# Fitting a minibinder to a flavin reductase family protein

This site poses a problem of mixed chemistry: greasy side chains lie among hydroxyls, charges and exposed backbone, and a binder must cover the former without stranding the latter. The target is a flavin reductase family protein from Hyphomicrobiales. All structures and binding effects here were computed, and none was measured.

Target sequence: MTMTVMPQGFPSMDDAQFRAAMRQLAAGVAVVTTVDGGRRYGITVTSAASVSEDPPLISIGVNKQSWICDALMRSRTFCISILGASQRDIAVGFSRLPRESRFDAGEWTTLATGAPALVGAPAIFDCELFTSVEVKTHHLVIGRILTTRTADSAPLIYRDRKYLTVNEMAD

The starting minibinder had two helices joined by a long loop and served as the first lead.

Starting sequence: VVSPEELYSRLLRAVLHHLAQAEAFGDDDGDDGSGSSSSSSFFDYEEAQRTAQKALRKVMKRR

Backbone model:
């Protein structure tokens, strides 16, 4: 049996309906960083996703036009720091601040790759570039995880254009 | 160990998640002339499937 073609007659979803629904999906917030030519690069993303456990792979989406894209492709390394609720200002800064000011806030270290890793982040994935695939205006970048770190802190969440955190539910 | 079918499912999910987050995160519909928000229609299910299959082949080749 070959792959089934979707039946004719299903209504197509317009862009506005798609965007409205997608804004309701809560996502973790991360900063993606690299180092190239002695310079540090970084952007905020909400697109991190697990791909495989063996080999250990994680993906992010990167706009081809973004400041980090060419640097990441050249260095072939990057670090994903999943942000905690107390690190909201880092997330905002990596979207809005001038490039040279982005790393002024927060405490930064390095792990295996030399890419900046945010101290105190709930999770850090230090990666080498495994492969990438073009998706319209972006690359889906897949990294092989070399080193991880964790810290005990509540996660920063993004939903419906708002930064949120979570509380443990009573049971 | 992840089967090729499960890996494809995860890659398709990653592509769709990425497309959704590119539209949702920090972006307010195109008041700003950012390249991602001014692009053509974002939702092309068949293209997402083709992209996931391409990603699967690349991952399997290097795996």
């Amino acid at each position: 049996m070959t792959m089934t073609v979707m039946p004719q007659g299903f209504p197509s979803m317009d862009d506005a309906q798609f965007r409205a629904a997608m804004r309701q999906l809560a996502a973790g917030v991360a900063v993606v960083t690299t180092v190239d030519g002695g310079r540090r690069y970084g952007i905020t993303v909400t697109s991190a996703a697990s791909v495989s456990e063996d080999p250990p792979l994680i993906s992010i989406g990167v706009n081809k036009q973004s400041w980090i894209c060419d640097a990441l492709m050249r260095s072939r390394t990057f670090c994903i720091s999943i942000l905690g609720a107390s690190q909201r200002d880092i997330a905002v800064g990596f979207s809005r601040l001038p490039r040279e000011s982005r790393f002024d806030a927060g405490e930064w270290t390095t792990l295996a790759t030399g890419a900046p890793a945010l101290v105190g982040a709930p999770a850090i994935f230090d990666c080498e570039l495994f492969t990438s695939v073009e998706v319209k205006t972006h690359h889906l970048v897949i990294g092989r995880i070399l080193t991880t770190r964790t810290a005990d802190s509540a996660p920063l969440i993004y939903r419906d254009r708002k930064y949120l955190t979570v509380n443990e539910m009573a049971d | 160990v992840v089967s090729p079918e499960e890996l494809y499912s995860r890659l398709l999910r990653a592509v769709l998640h990425h497309l959704a987050q590119a539209e949702a995160f920090g972006d307010d519909d195109g008041d700003d002339g950012s390249g991602s928000s001014s692009s053509s229609s974002f939702f092309d299910y068949e293209e997402a499937q083709r992209t996931a299959q391409k990603a699967l082949r690349k991952v399997m080749k290097r795996r």

## The helices and their connecting loop

Arginine in place of Gln21, in helix 1, was predicted to weaken binding. The glutamine had hydrogen-bonded to target Thr46 and rested against Ser47, while the variant could not be placed reliably. A longer, charged side chain probably suited this polar spot poorly.

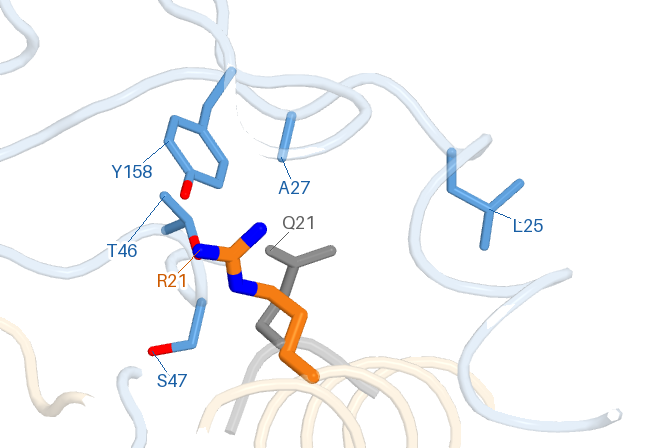
Arginine (orange) in place of Gln21 (gray), overlaid on the earlier pose near target Thr46 and Ser47 (blue). The close-ups each come from a single predicted structure, whose polar contacts are dashed; the text follows the consensus of the predictions, so the two can differ.

Asparagine in place of loop residue Phe42, with serine in place of Lys58 and phenylalanine in place of Arg62 in helix 2, gave a large predicted loss. The original residues had covered target Phe18, Thr131 and Phe130, respectively, and both basic ones had hydrogen-bonded to target backbone. No dependable pose remained to show which change mattered.

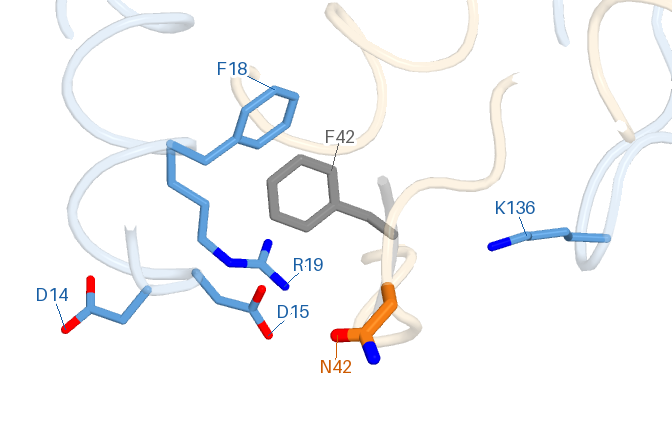
Asparagine in place of Phe42, near target Phe18 and Arg19.

Leucine in place of Phe43, in the loop, left predicted binding about level. Contact with target Phe18 disappeared, while binder Asp29 picked up target Ile43 and Ser66. The ring seemed dispensable, and the lead stayed.

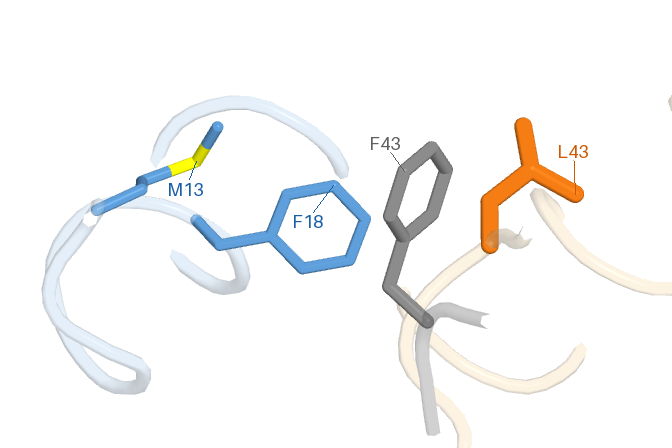
Leucine in place of Phe43, near target Met13 and Phe18.

A design with tyrosine in place of His17, arginine in place of Glu23 and tyrosine in place of Phe42 was disfavored by the calculation. In helix 1, His17 had hydrogen-bonded to target Thr46's backbone and Glu23 had touched target Arg19. Another arginine there might have been repelled, but the uncertain pose left that unresolved.

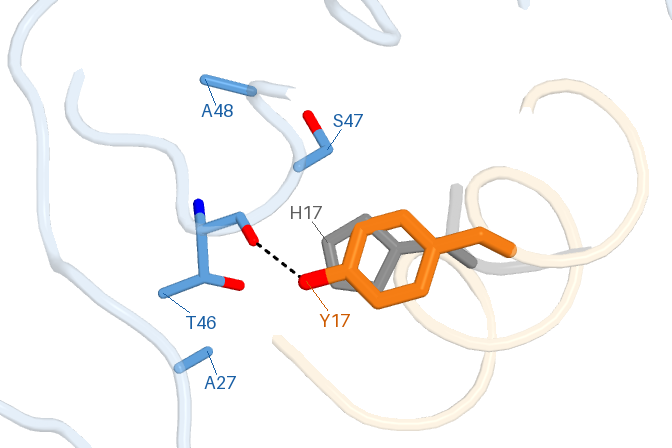
Tyrosine in place of His17, near target Thr46 and Ser47.

Predicted binding was much weaker with aspartate in place of Thr51 and valine in place of Arg62, both in helix 2. No reliable pose emerged. Aspartate would put charge against target Val133, and valine cannot donate arginine's hydrogen bond to target Phe130's backbone, so either could have hurt.

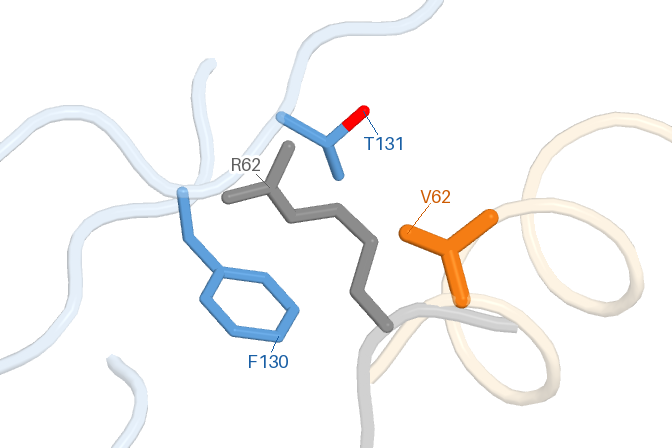
Valine in place of Arg62, overlaid on the earlier pose near target Phe130 and Thr131.

Glutamine in place of Arg10 in helix 1, together with tyrosine in place of the terminal Arg63, was strongly disfavored by the calculation. The arginines had lain against target Val51 and Pro55. Losing their reach or charge may have mattered, though the variant's placement was too uncertain to tell.

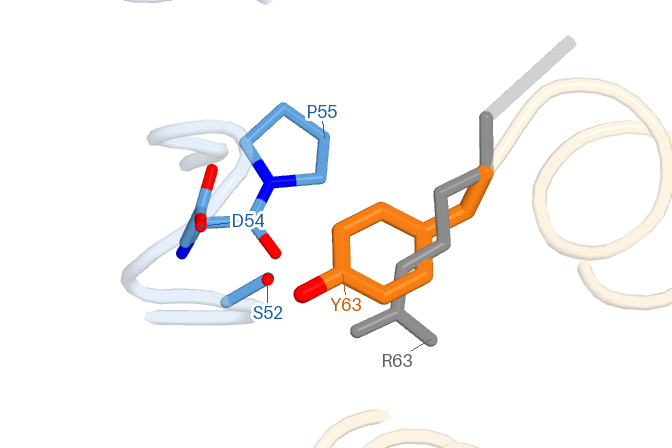
Tyrosine in place of Arg63, overlaid on the earlier pose near target Asp54 and Pro55.

## Helix 1 and its flanking segments

Phenylalanine in place of His17 was predicted to strengthen binding, and this design became the current lead. The ring kept contact with target Ser47 but gave up the hydrogen bond to Thr46, suggesting that nonpolar coverage was worth more here. Binder Leu19 and Asp28 gained contacts with target Lys136 and Ser95, while binder Ala24 left target Arg23. The earlier tyrosine had come with other substitutions, so its hydroxyl could not be blamed.

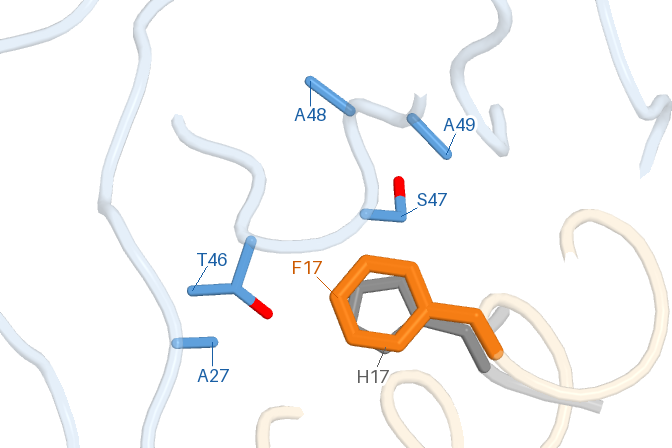
Phenylalanine in place of His17, near target Thr46, Ser47 and Ala48.

Valine in place of Leu19 in helix 1, plus glutamate in place of Asp31 and histidine in place of Phe43 in the loop, was predicted to bind far more weakly. Leu19 had reached target Val135 and Lys136, Asp31 had grazed Asn63, and Phe43 had met Phe18. Shortening the leucine was a plausible cause, unconfirmed without a trustworthy pose.

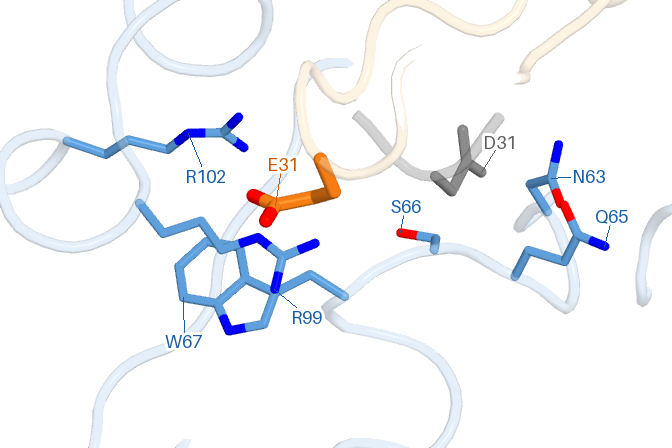
Glutamate in place of Asp31, overlaid on the earlier pose near target Asn63 and Arg99.

Arginine in place of Val2, at the N-terminus, made little predicted difference and was not kept. Valine had only brushed target Ser52 and Glu53, and arginine found no lasting partner despite the nearby acid. Binder Asp28 also lost target Ser95.

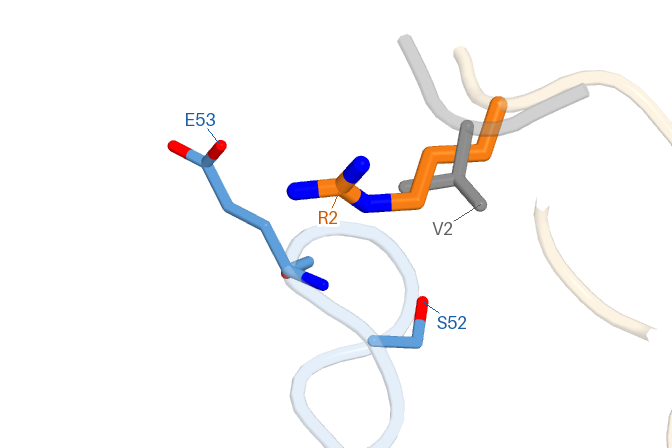
Arginine in place of Val2, near target Ser52 and Glu53.

Histidine in place of Gln21, leucine in place of Ala24 and alanine in place of loop residue Ser41 brought a large predicted loss. The model could not settle on a pose. Glutamine's hydrogen bond to target Thr46 was again at stake, though leucine might also have crowded target Met22. Ser41 had made only glancing contact.

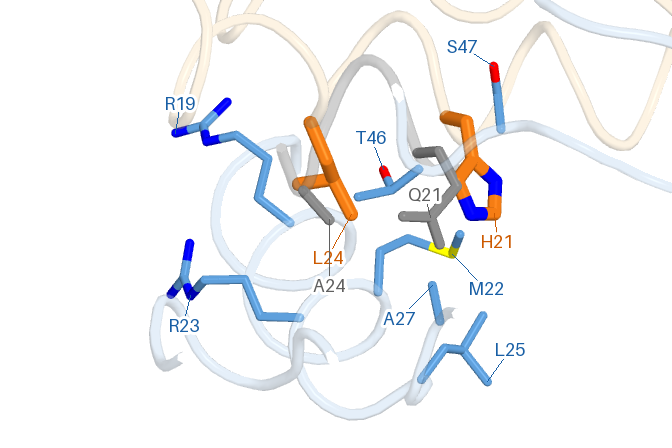
Histidine in place of Gln21 and leucine in place of Ala24, near target Met22, Arg23 and Thr46.

Isoleucine in place of Val2, lysine in place of Leu11 and tyrosine in place of Arg62 were together predicted to weaken binding sharply. Leu11 in helix 1 had covered target Val51, an awkward partner for a charge, and Arg62 had bonded to target Phe130's backbone. With placement uncertain, the effects could not be separated.

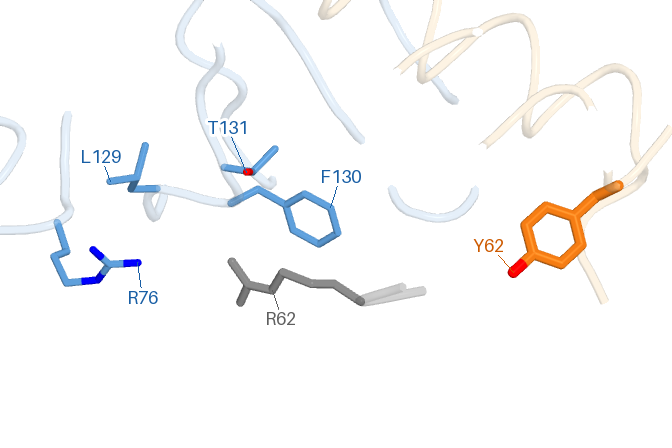
Tyrosine in place of Arg62, overlaid on the earlier pose near target Arg76 and Phe130.

The calculation heavily disfavored lysine in place of Arg10 with leucine in place of Phe25, both in helix 1. In the current lead, Arg10 formed a salt bridge with target Glu53, and Phe25 nestled against target Thr44, Thr46 and Tyr158. Lysine preserved the charge, making the lost ring a tempting explanation, but no credible pose supported it.

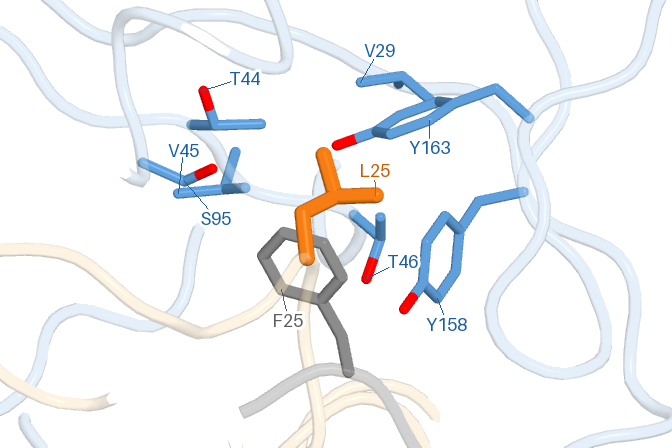
Leucine in place of Phe25, overlaid on the earlier pose near target Thr44, Thr46 and Tyr158.

## The loop and the target's strands

Isoleucine in place of Val2 with glycine in place of loop residue Asp28 gave a predicted gain, and both were carried forward. Ile2 leaned on target Ser52, and the backbone of binder Val1 and Ile2 hydrogen-bonded to target Asp54. Binder Gly28 and Gly30 paired backbone to backbone with target Thr44 and Ser95, although binder Arg10 lost its salt bridge. Glycine's flexibility may have let the loop approach, but neither substitution was tested alone.

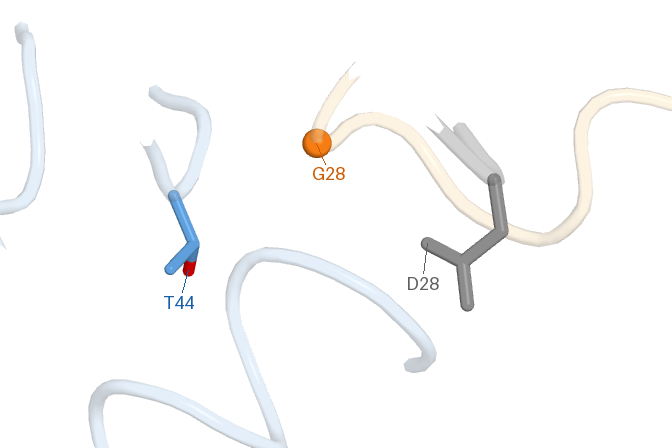
Glycine in place of Asp28 near target Thr44, with the old binder overlaid on the new pose.

Phenylalanine in place of Glu23, with proline in place of Ser36 and arginine in place of Phe42 in the loop, was predicted to bind more weakly. Phe23 kept target Phe18 and traded Met22 for Arg19, which Pro36 also grazed. Arg42 exchanged contact with target Phe18 for a salt bridge to Asp15, and binder Asp31 paired with target Arg99. These contacts did not clearly explain the loss.

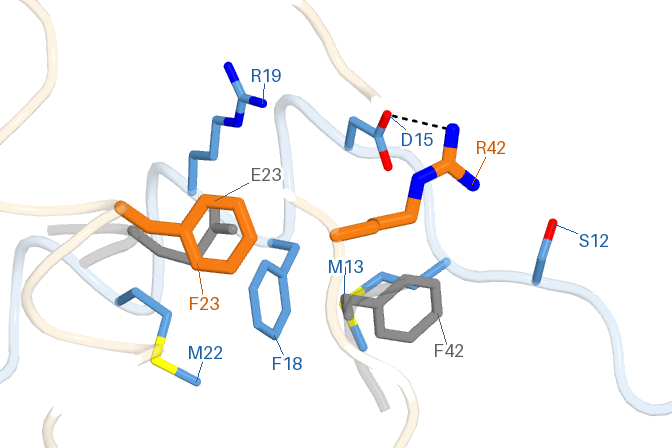
Phenylalanine in place of Glu23 and arginine in place of Phe42, near target Asp15, Phe18 and Arg19.

Predicted binding was stronger with glutamine in place of His18 in helix 1, threonine in place of Asp44 in the loop and glutamine in place of Lys58 in helix 2. This became the current lead. Gln18 left target Gly61, kept Val135 and His138, and hydrogen-bonded to Ser47. Gln58 added a hydrogen bond to target Thr131 while retaining the one to Ser132's backbone. Position 44 had no stable contact either way, but binder Val15 and Phe43 now reached target Val135 and Lys136. Amides pairing with hydroxyls plausibly helped, though the credit belonged to the set.

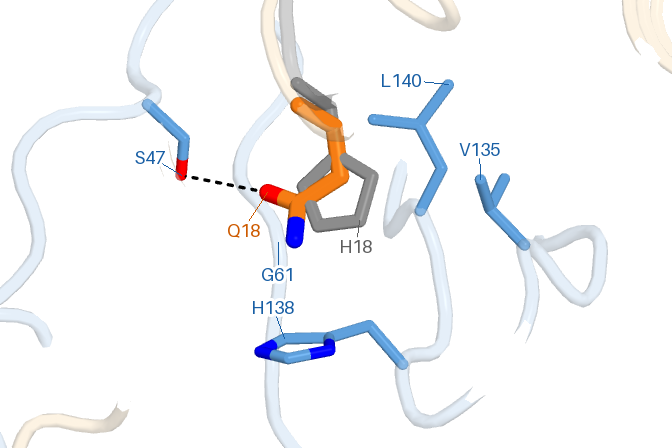
Glutamine in place of His18, near target Ser47, Val135 and His138.

Leucine in place of Ala55 and lysine in place of Arg62, both in helix 2, left predicted binding essentially unchanged and were not kept. Leucine extended the contact from target Val133 to Ile142, and binder Gln18 reached target Leu140. Lysine preserved the packing and backbone hydrogen bond at target Phe130, along with the like charge near Arg76.

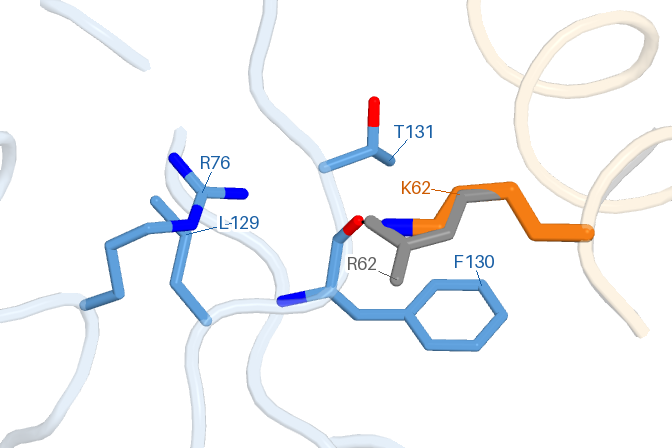
Lysine in place of Arg62, near target Arg76 and Phe130.

## What the target wants

The best design carried Ile2, Phe17, Gln18, Gly28, Thr44 and Gln58. It was predicted to bind far more tightly than the start, with a confidently modelled interface, although the backbone bonds from binder Gly28 and Gly30 no longer appeared.

Final sequence: VISPEELYSRLLRAVLFQLAQAEAFGDGDGDDGSGSSSSSSFFTYEEAQRTAQKALRQVMKRR

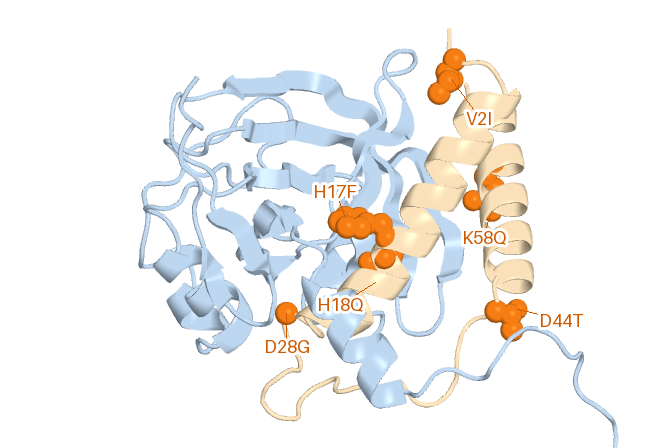
The final complex, with the target pale blue, the binder pale orange and side chains differing from the start as orange spheres.

The predictions favored phenylalanine at binder position 17 and glutamine at 21, beside target Thr46 and Ser47. These were the clearest preferences because single substitutions tested them.

Combined substitutions suggested more tentative preferences: glutamines at binder positions 18 and 58 facing target hydroxyls, isoleucine at 2 and glycine at 28. They also favored keeping binder Leu11, Leu19 and Phe25 against target Val51, Val135 and Tyr158, and a long, basic hydrogen-bond donor at 62.

The calculations argued against arginine at 21. Designs that put charge at 11 or 51, facing target valines, or an aromatic or valine at 62 also fared poorly, always alongside other changes. Extra salt bridges or packing did not guarantee a predicted gain.